Engineer: The target is histone deacetylase complex subunit SAP18 from Tieghemiomyces parasiticus: MAANTKQYDDSAFLQSAVDRERSTPFLLRIFYNFGSNNALSKYNARRQNLPNELQVYTWRDATLKEIASLIQEVVKEARSPTATLRFHLVYPNPLLNQYSEKPLGTVVNGAVSPSDKLTLADCRLVIGDFLDVAILTGAVDTRSHSQSPDSPQSDHNSDSEHQAKKPRRDV

The starting design is a 68-residue minibinder: GRRVRIRVNIRDDGRVSILVVVTDDDSGPPRILHLPNVPREQALRALERILEEDPDAEFAAAALEVLR

Structure prediction before any mutation:
């Protein structure tokens, strides 16, 4: 296995500094999907099939955590306490005359993640690029790992307090 | 129908945070304007600029009205 180890330069991180007092926010198109990121082929298809879209006016110093909070304003599944939002950058690649993608990081609800503080500028997002976001809710499939048919399921009679509140009893 | 939701928070130091969410039942994508923790004067300038450049900037006009 050949690992590419790059010595990073601290000056690259300074490019994330944006003066919001002097710049106008830009329009960012975000495409999201449940369970997985959208396949790159959906961006490259002649009939684009990306039904889950969100448009945000923001700055390049917005963090992935900030963007996650904006997604949560309109996507209820993203508000789940167990949700993870997985960010990819989608950008035009002129050599291939197609879109290409690059993983950026994850934001985990209820936790601190290293990617929380990454800005769009840190990600090298250019105006016109897209974000693709997978919304992953719930735990990994731990409960179904056993696939045991003897899972304890209570066929309990409903508690009478709930039934006493039903107003439609005289039919 | 089109729905506009606006949240404005004005801090003691004169900075503002503005969140505007526009949703449309006609299957258009939701639009969000997010101006977090900026000087009030910059928020006014940004909203005015967006109103000048974006043909659907009625939400920016609504945010201006609230901020003023």

How does it sit?

Analyst: All structures and binding effects here are computed, with none measured in a laboratory. The binder's third strand pairs with the target's backbone at Gln55 and Tyr57. Its first helix meets the target loop from Arg20 to Pro25, while binder Arg5 and Arg7 form salt bridges with target Glu73. Each candidate alters the parent, the best design so far.

Engineer: Does the candidate with P30F, P36I and R49M gain or lose affinity?

Analyst: It is predicted to lose a great deal. Binder Pro30 and Pro36 flank the pairing strand, touching target Val74 and Trp59 respectively, and helical Arg49 rests on target Thr24. With all three replaced, no reliable pose emerges, so the cause is unresolved.

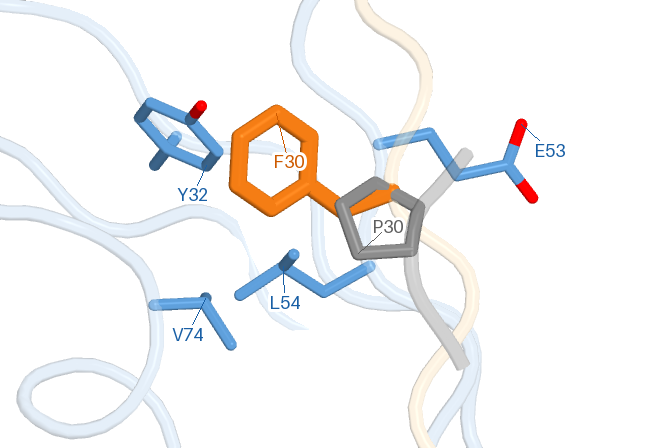
P30F near target Glu53, Leu54 and Val74, with the old side chain gray, the new orange and target residues blue. Dashes in these pictures mark polar contacts in a single prediction; the discussion ignores those that don't recur across predictions.

Engineer: Do Q42S, L44I and A46D leave binding intact?

Analyst: Yes, and predicted binding improves greatly. In the first helix, Asp46 hydrogen-bonds to target Thr24 and packs against Pro25, which alanine only grazed. Ser42 bonds to the target backbone at Glu21, where glutamine used Arg20 and Ser23. Position 44 makes no lasting contact either way. Short polar side chains may suit this loop, though none can take sole credit. This becomes the parent.

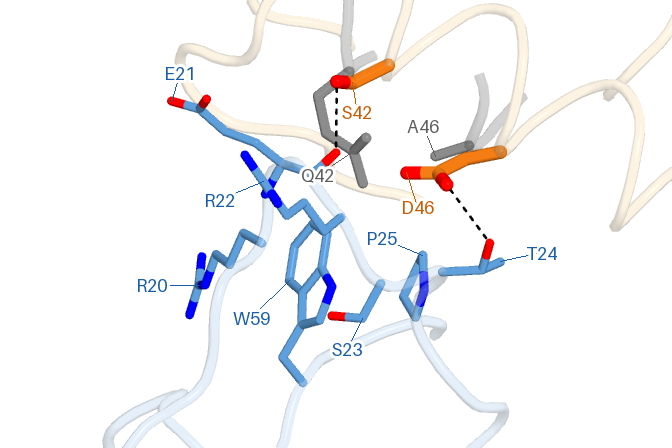
Q42S and A46D beside target Arg20 through Pro25.

Engineer: True or false: with R31Q, L35S and R40K, the binder no longer binds as well.

Analyst: True, predicted binding is far weaker. Strand residue Leu35 covers target Pro25 and Trp59, whereas serine just brushes Trp59. Gln31 keeps the bond to target Gln55, and position 40 stays outside the interface. Lost hydrophobic cover is the likeliest cause.

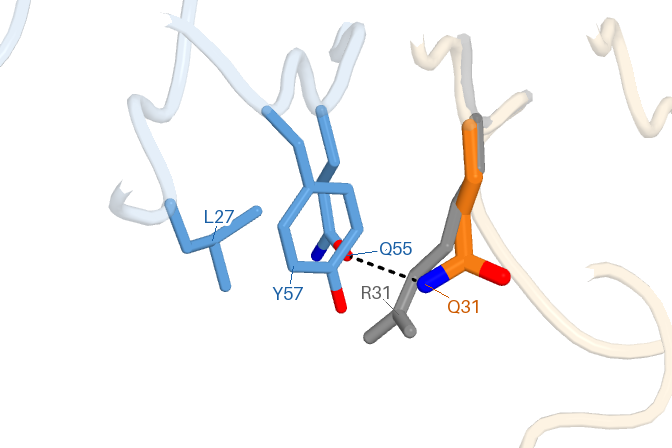
R31Q near target Leu27, Gln55 and Tyr57.

Engineer: Is complex formation favoured or disfavoured by R7Q, V21F and P29S?

Analyst: Disfavoured, in the model. Phe21 adds packing against target Glu73 and Val74, and loop residue Ser29 bonds to target Glu53 but gives up proline's contact with Gln55. Both Gln7 and the unchanged Arg5 lose their salt bridges to target Glu73, which may outweigh the additions.

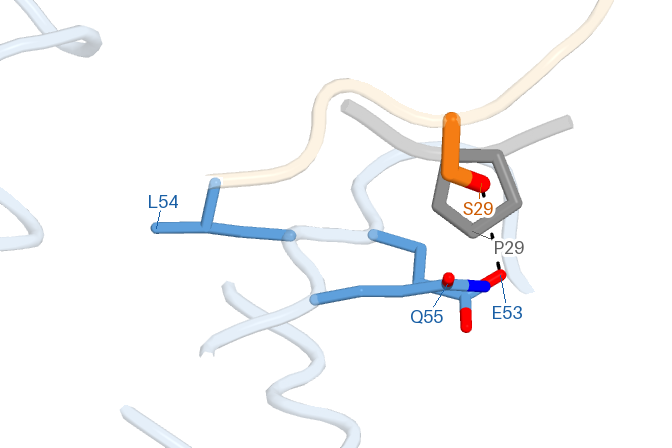
P29S beside target Glu53, Leu54 and Gln55.

Engineer: Is the R45H candidate a weaker or stronger partner?

Analyst: Weaker, the prediction suggests. From the first helix, arginine bonds to target Glu21's backbone and lies against Arg22. Histidine seems too short for that and only skims Thr24. Binder Leu35 and Asp46 also lose some packing on that loop.

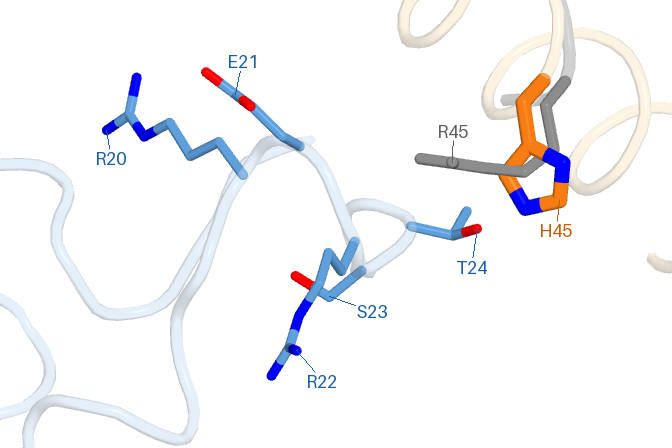
R45H near target Arg20 through Thr24.

Engineer: Does R31Q alone gain or lose affinity?

Analyst: Neither; predicted affinity is conserved. Glutamine preserves the hydrogen bond to target Gln55, though binder Asp54 releases target Tyr57. That points to L35S or R40K for the earlier drop.

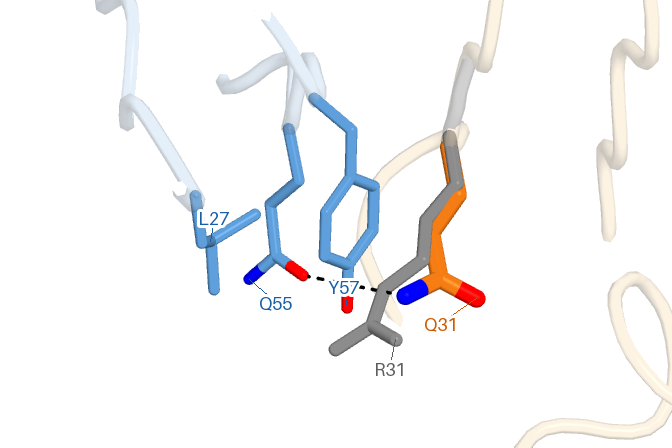
R31Q alongside target Leu27, Gln55 and Tyr57.

Engineer: Does D12P leave binding intact?

Analyst: Yes, essentially untouched in the model. Neither residue engages the target from this binder loop, which apparently tolerates proline's rigidity.

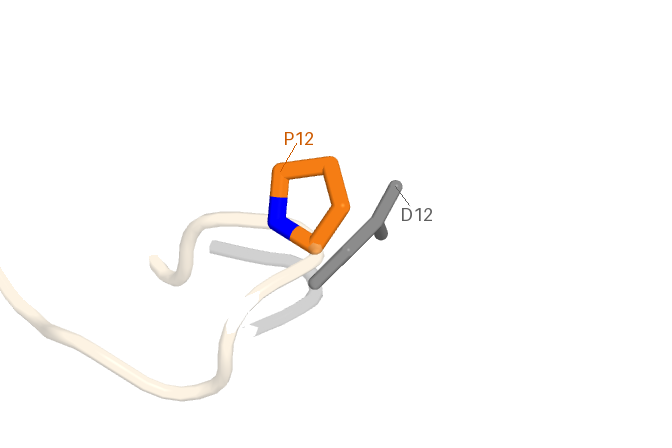
D12P, with no target residue close enough to draw.

Engineer: True or false: R5K, L33D and F59H together weaken binding.

Analyst: True, and the predicted loss is large. Lys5 keeps the salt bridge to target Glu73. But binder Leu33 and the second helix's Phe59 both pack against target Tyr57; aspartate hardly reaches it and histidine drops away. Polar replacements probably leave that ring poorly covered.

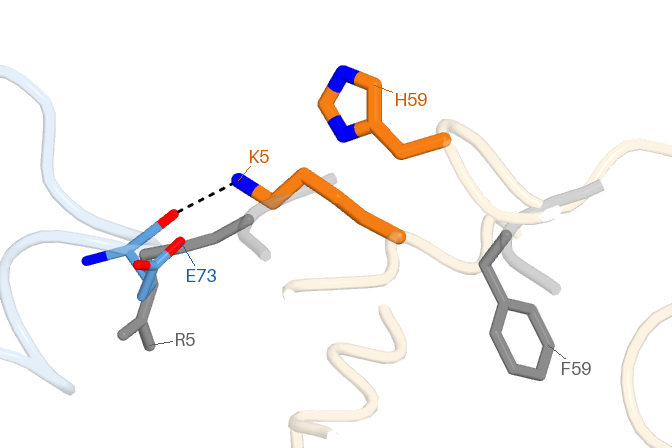
R5K and F59H with target Glu73, the old binder overlaid on the new pose.

Engineer: Is complex formation favoured or disfavoured by I50T?

Analyst: Strongly disfavoured, by prediction. Ile50, in the first helix, packs against target Tyr57, and the smaller, polar threonine does not. Binder Asp46 also leaves target Thr24, and Leu35 leaves Pro25, suggesting that isoleucine seats the whole patch.

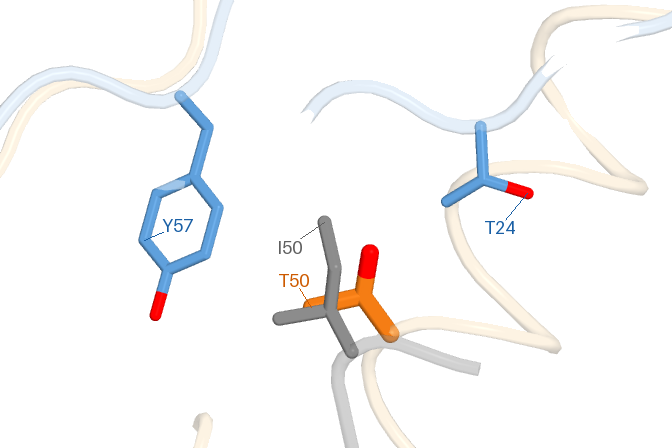
I50T near target Thr24 and Tyr57.

Engineer: Is the D54E candidate a weaker or stronger partner?

Analyst: Apparently neither, as modelled. Either acid can hydrogen-bond to target Tyr57 from this loop. Binder Arg31 picks up target Leu27 and Tyr57 without evident benefit.

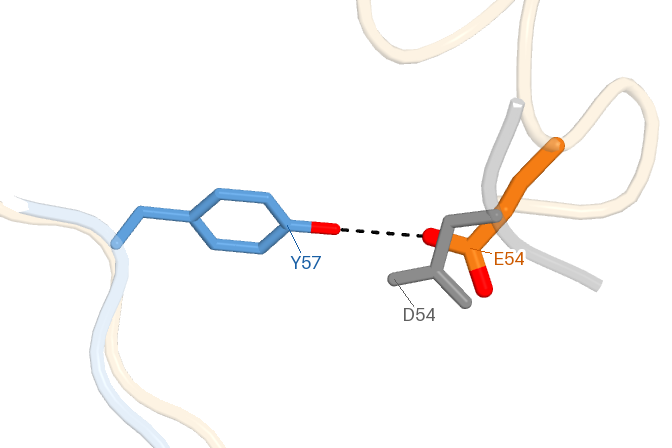
D54E beside target Tyr57.

Engineer: Does combining R15K, R31Q and R49N gain or lose affinity?

Analyst: It loses predicted affinity. Lys15, on the second strand, retains the salt bridge to target Glu21, Gln31 still bonds to Gln55, and Asn49 adds a bond to Thr24. The contacts don't explain the loss, though R31Q's neutrality alone casts suspicion on the others.

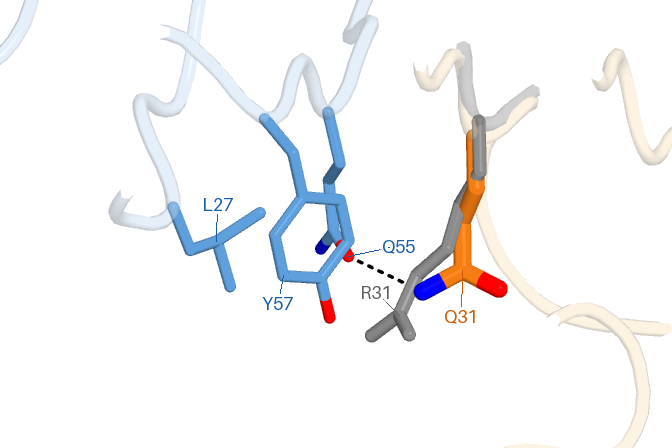
R31Q with target Leu27, Gln55 and Tyr57.

Engineer: Does I50V leave binding intact?

Analyst: No, it impairs predicted binding, though less than threonine does. Valine still touches target Tyr57, but binder Leu35 again loses target Pro25. Both hydrophobicity and isoleucine's full length seem to matter.

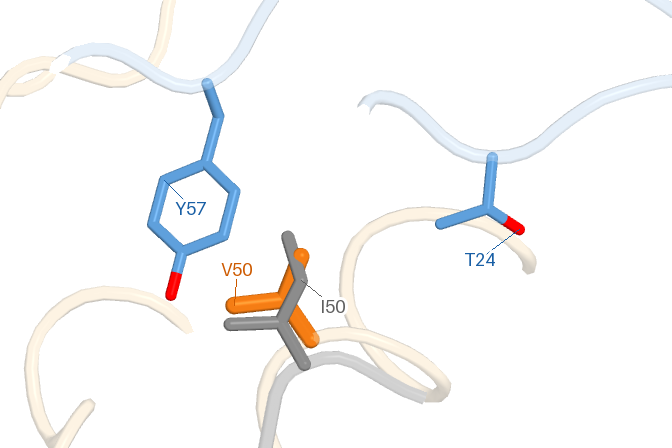
I50V near target Thr24 and Tyr57.

Engineer: True or false: with I32F, the binder no longer binds as well.

Analyst: True, it is predicted to bind far less well. Ile32 points from the pairing strand toward target Val56, Leu70 and Val74. Phenylalanine keeps those contacts and the backbone pairing, and adds Leu54. Nothing lost explains the result; the ring may be too bulky.

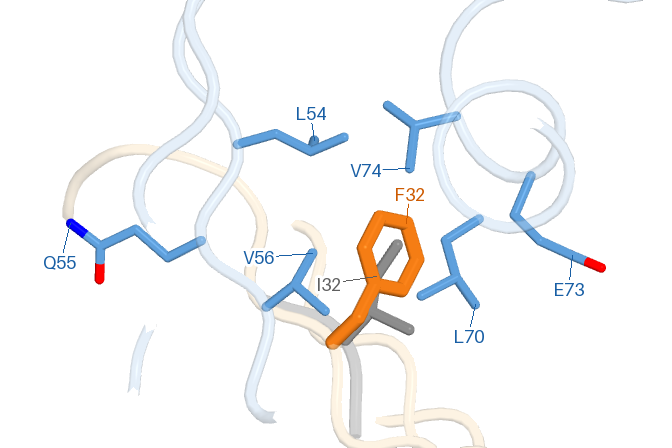
I32F among target Leu54, Val56, Leu70 and Val74.

Engineer: Is complex formation favoured or disfavoured by F59L?

Analyst: Neither, according to the model. Leucine still packs against target Tyr57, so an aromatic ring appears unnecessary for holding the parent's level.

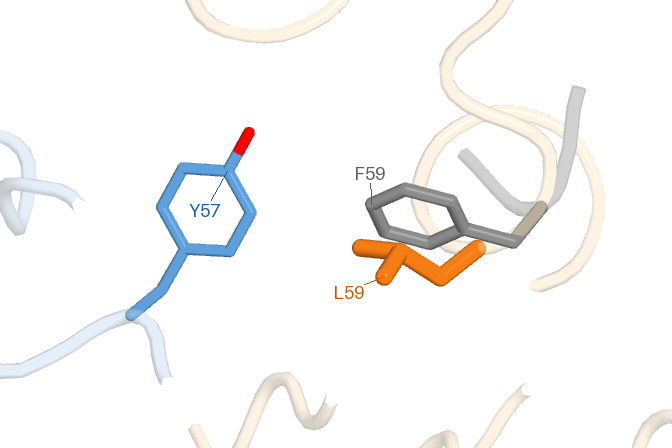
F59L beside target Tyr57.

Engineer: Is the F59W candidate a weaker or stronger partner?

Analyst: Stronger, the model indicates. Tryptophan keeps the packing on target Tyr57, and its broader ring may cover it better. Binder Arg31 gains target Leu27 and Tyr57 while Asp54 lets go, but similar shifts accompany F59L without benefit. This becomes the parent.

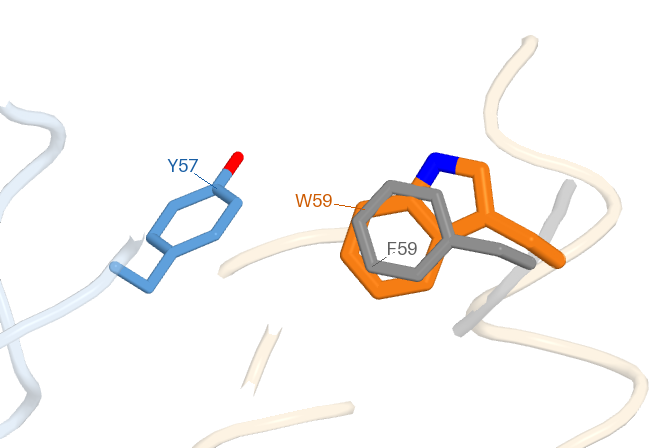
F59W against target Tyr57.

Engineer: Does R11F gain or lose affinity?

Analyst: Neither; computed affinity holds. At this first-strand position, neither the charge nor the ring finds a lasting partner on the target.

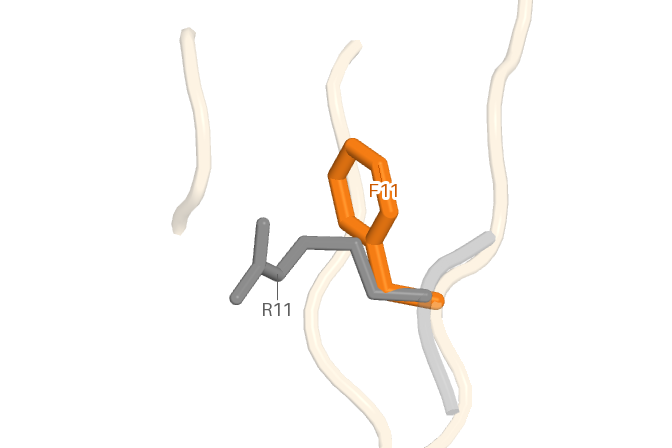
R11F, with no target residue within drawing range.

Engineer: Do L19H, R31Q and R49H leave binding intact?

Analyst: No, predicted binding suffers. His19, on the second strand, still touches target Glu73, but binder Arg5 and Arg7 lose their salt bridges to it. Gln31 gives up target Leu27 and Tyr57, and His49 loses arginine's bond to Thr24. Any of these could contribute.

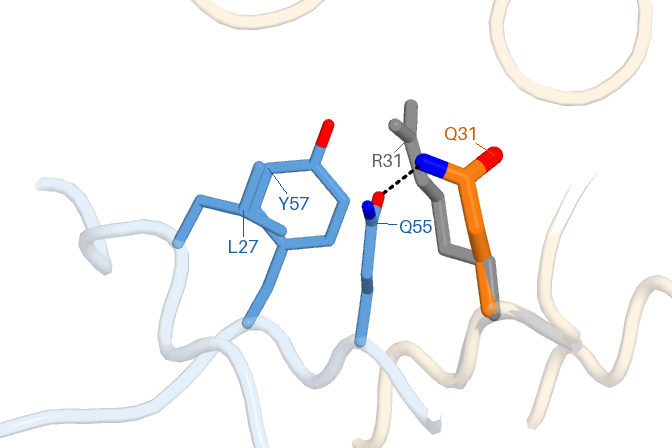
R31Q facing target Leu27, Gln55 and Tyr57.

Engineer: True or false: with R5Y, the binder no longer binds as well.

Analyst: False; it is expected to bind about as well. Tyrosine forfeits the first strand's Arg5 salt bridge to target Glu73, which seems dispensable, perhaps because binder Arg7 remains.

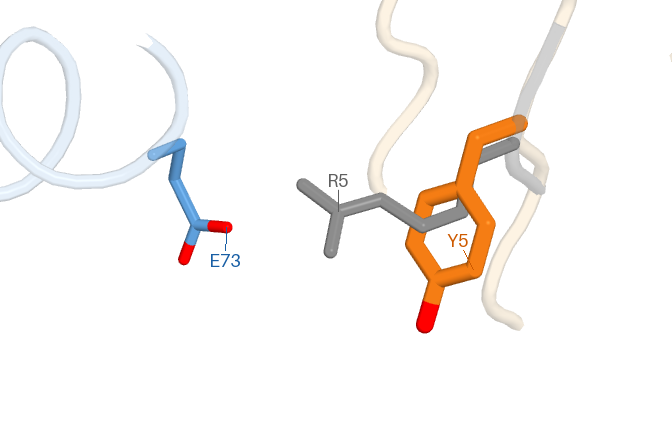
R5Y near target Glu73.

Engineer: Which design is best overall?

Analyst: The one carrying Q42S, L44I, A46D and F59W, with a confident modelled interface and far better predicted binding than the start: GRRVRIRVNIRDDGRVSILVVVTDDDSGPPRILHLPNVPRESAIRDLERILEEDPDAEWAAAALEVLR

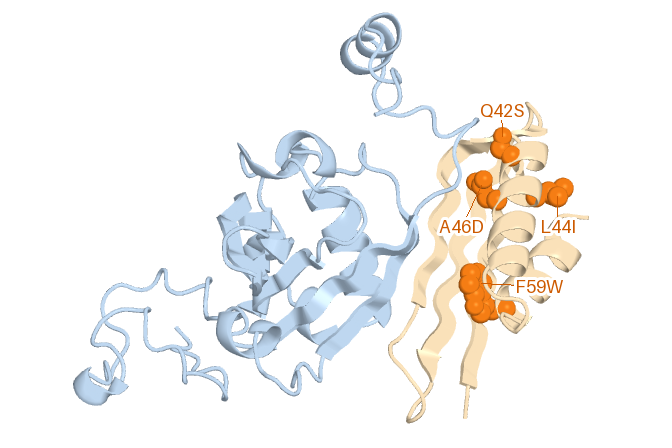
The final complex, target pale blue and binder pale orange, with changed side chains as orange spheres.

Engineer: What does this target want from a binder?

Analyst: The predictions favour a strand paired with target Gln55 and Tyr57, with binder Ile32 fitting against Val56, Leu70 and Val74. They favour hydrophobic cover on target Tyr57 from binder Leu33, Ile50 and Trp59, and on target Pro25 and Trp59 from binder Leu35. Along the target's Glu21 to Pro25 loop, they prefer a long Arg45 and the short polar Ser42 and Asp46, the latter pair supported only jointly with Ile44. Keeping a positive charge by target Glu73 looks prudent.

Avoid phenylalanine at binder position 32, smaller residues at 50 and histidine at 45. On evidence from combined substitutions, also be wary of polar residues at 33 and 35 and of replacing Pro30 and Pro36. Binder positions 5, 11, 12, 31 and 54 tolerate the single substitutions tried.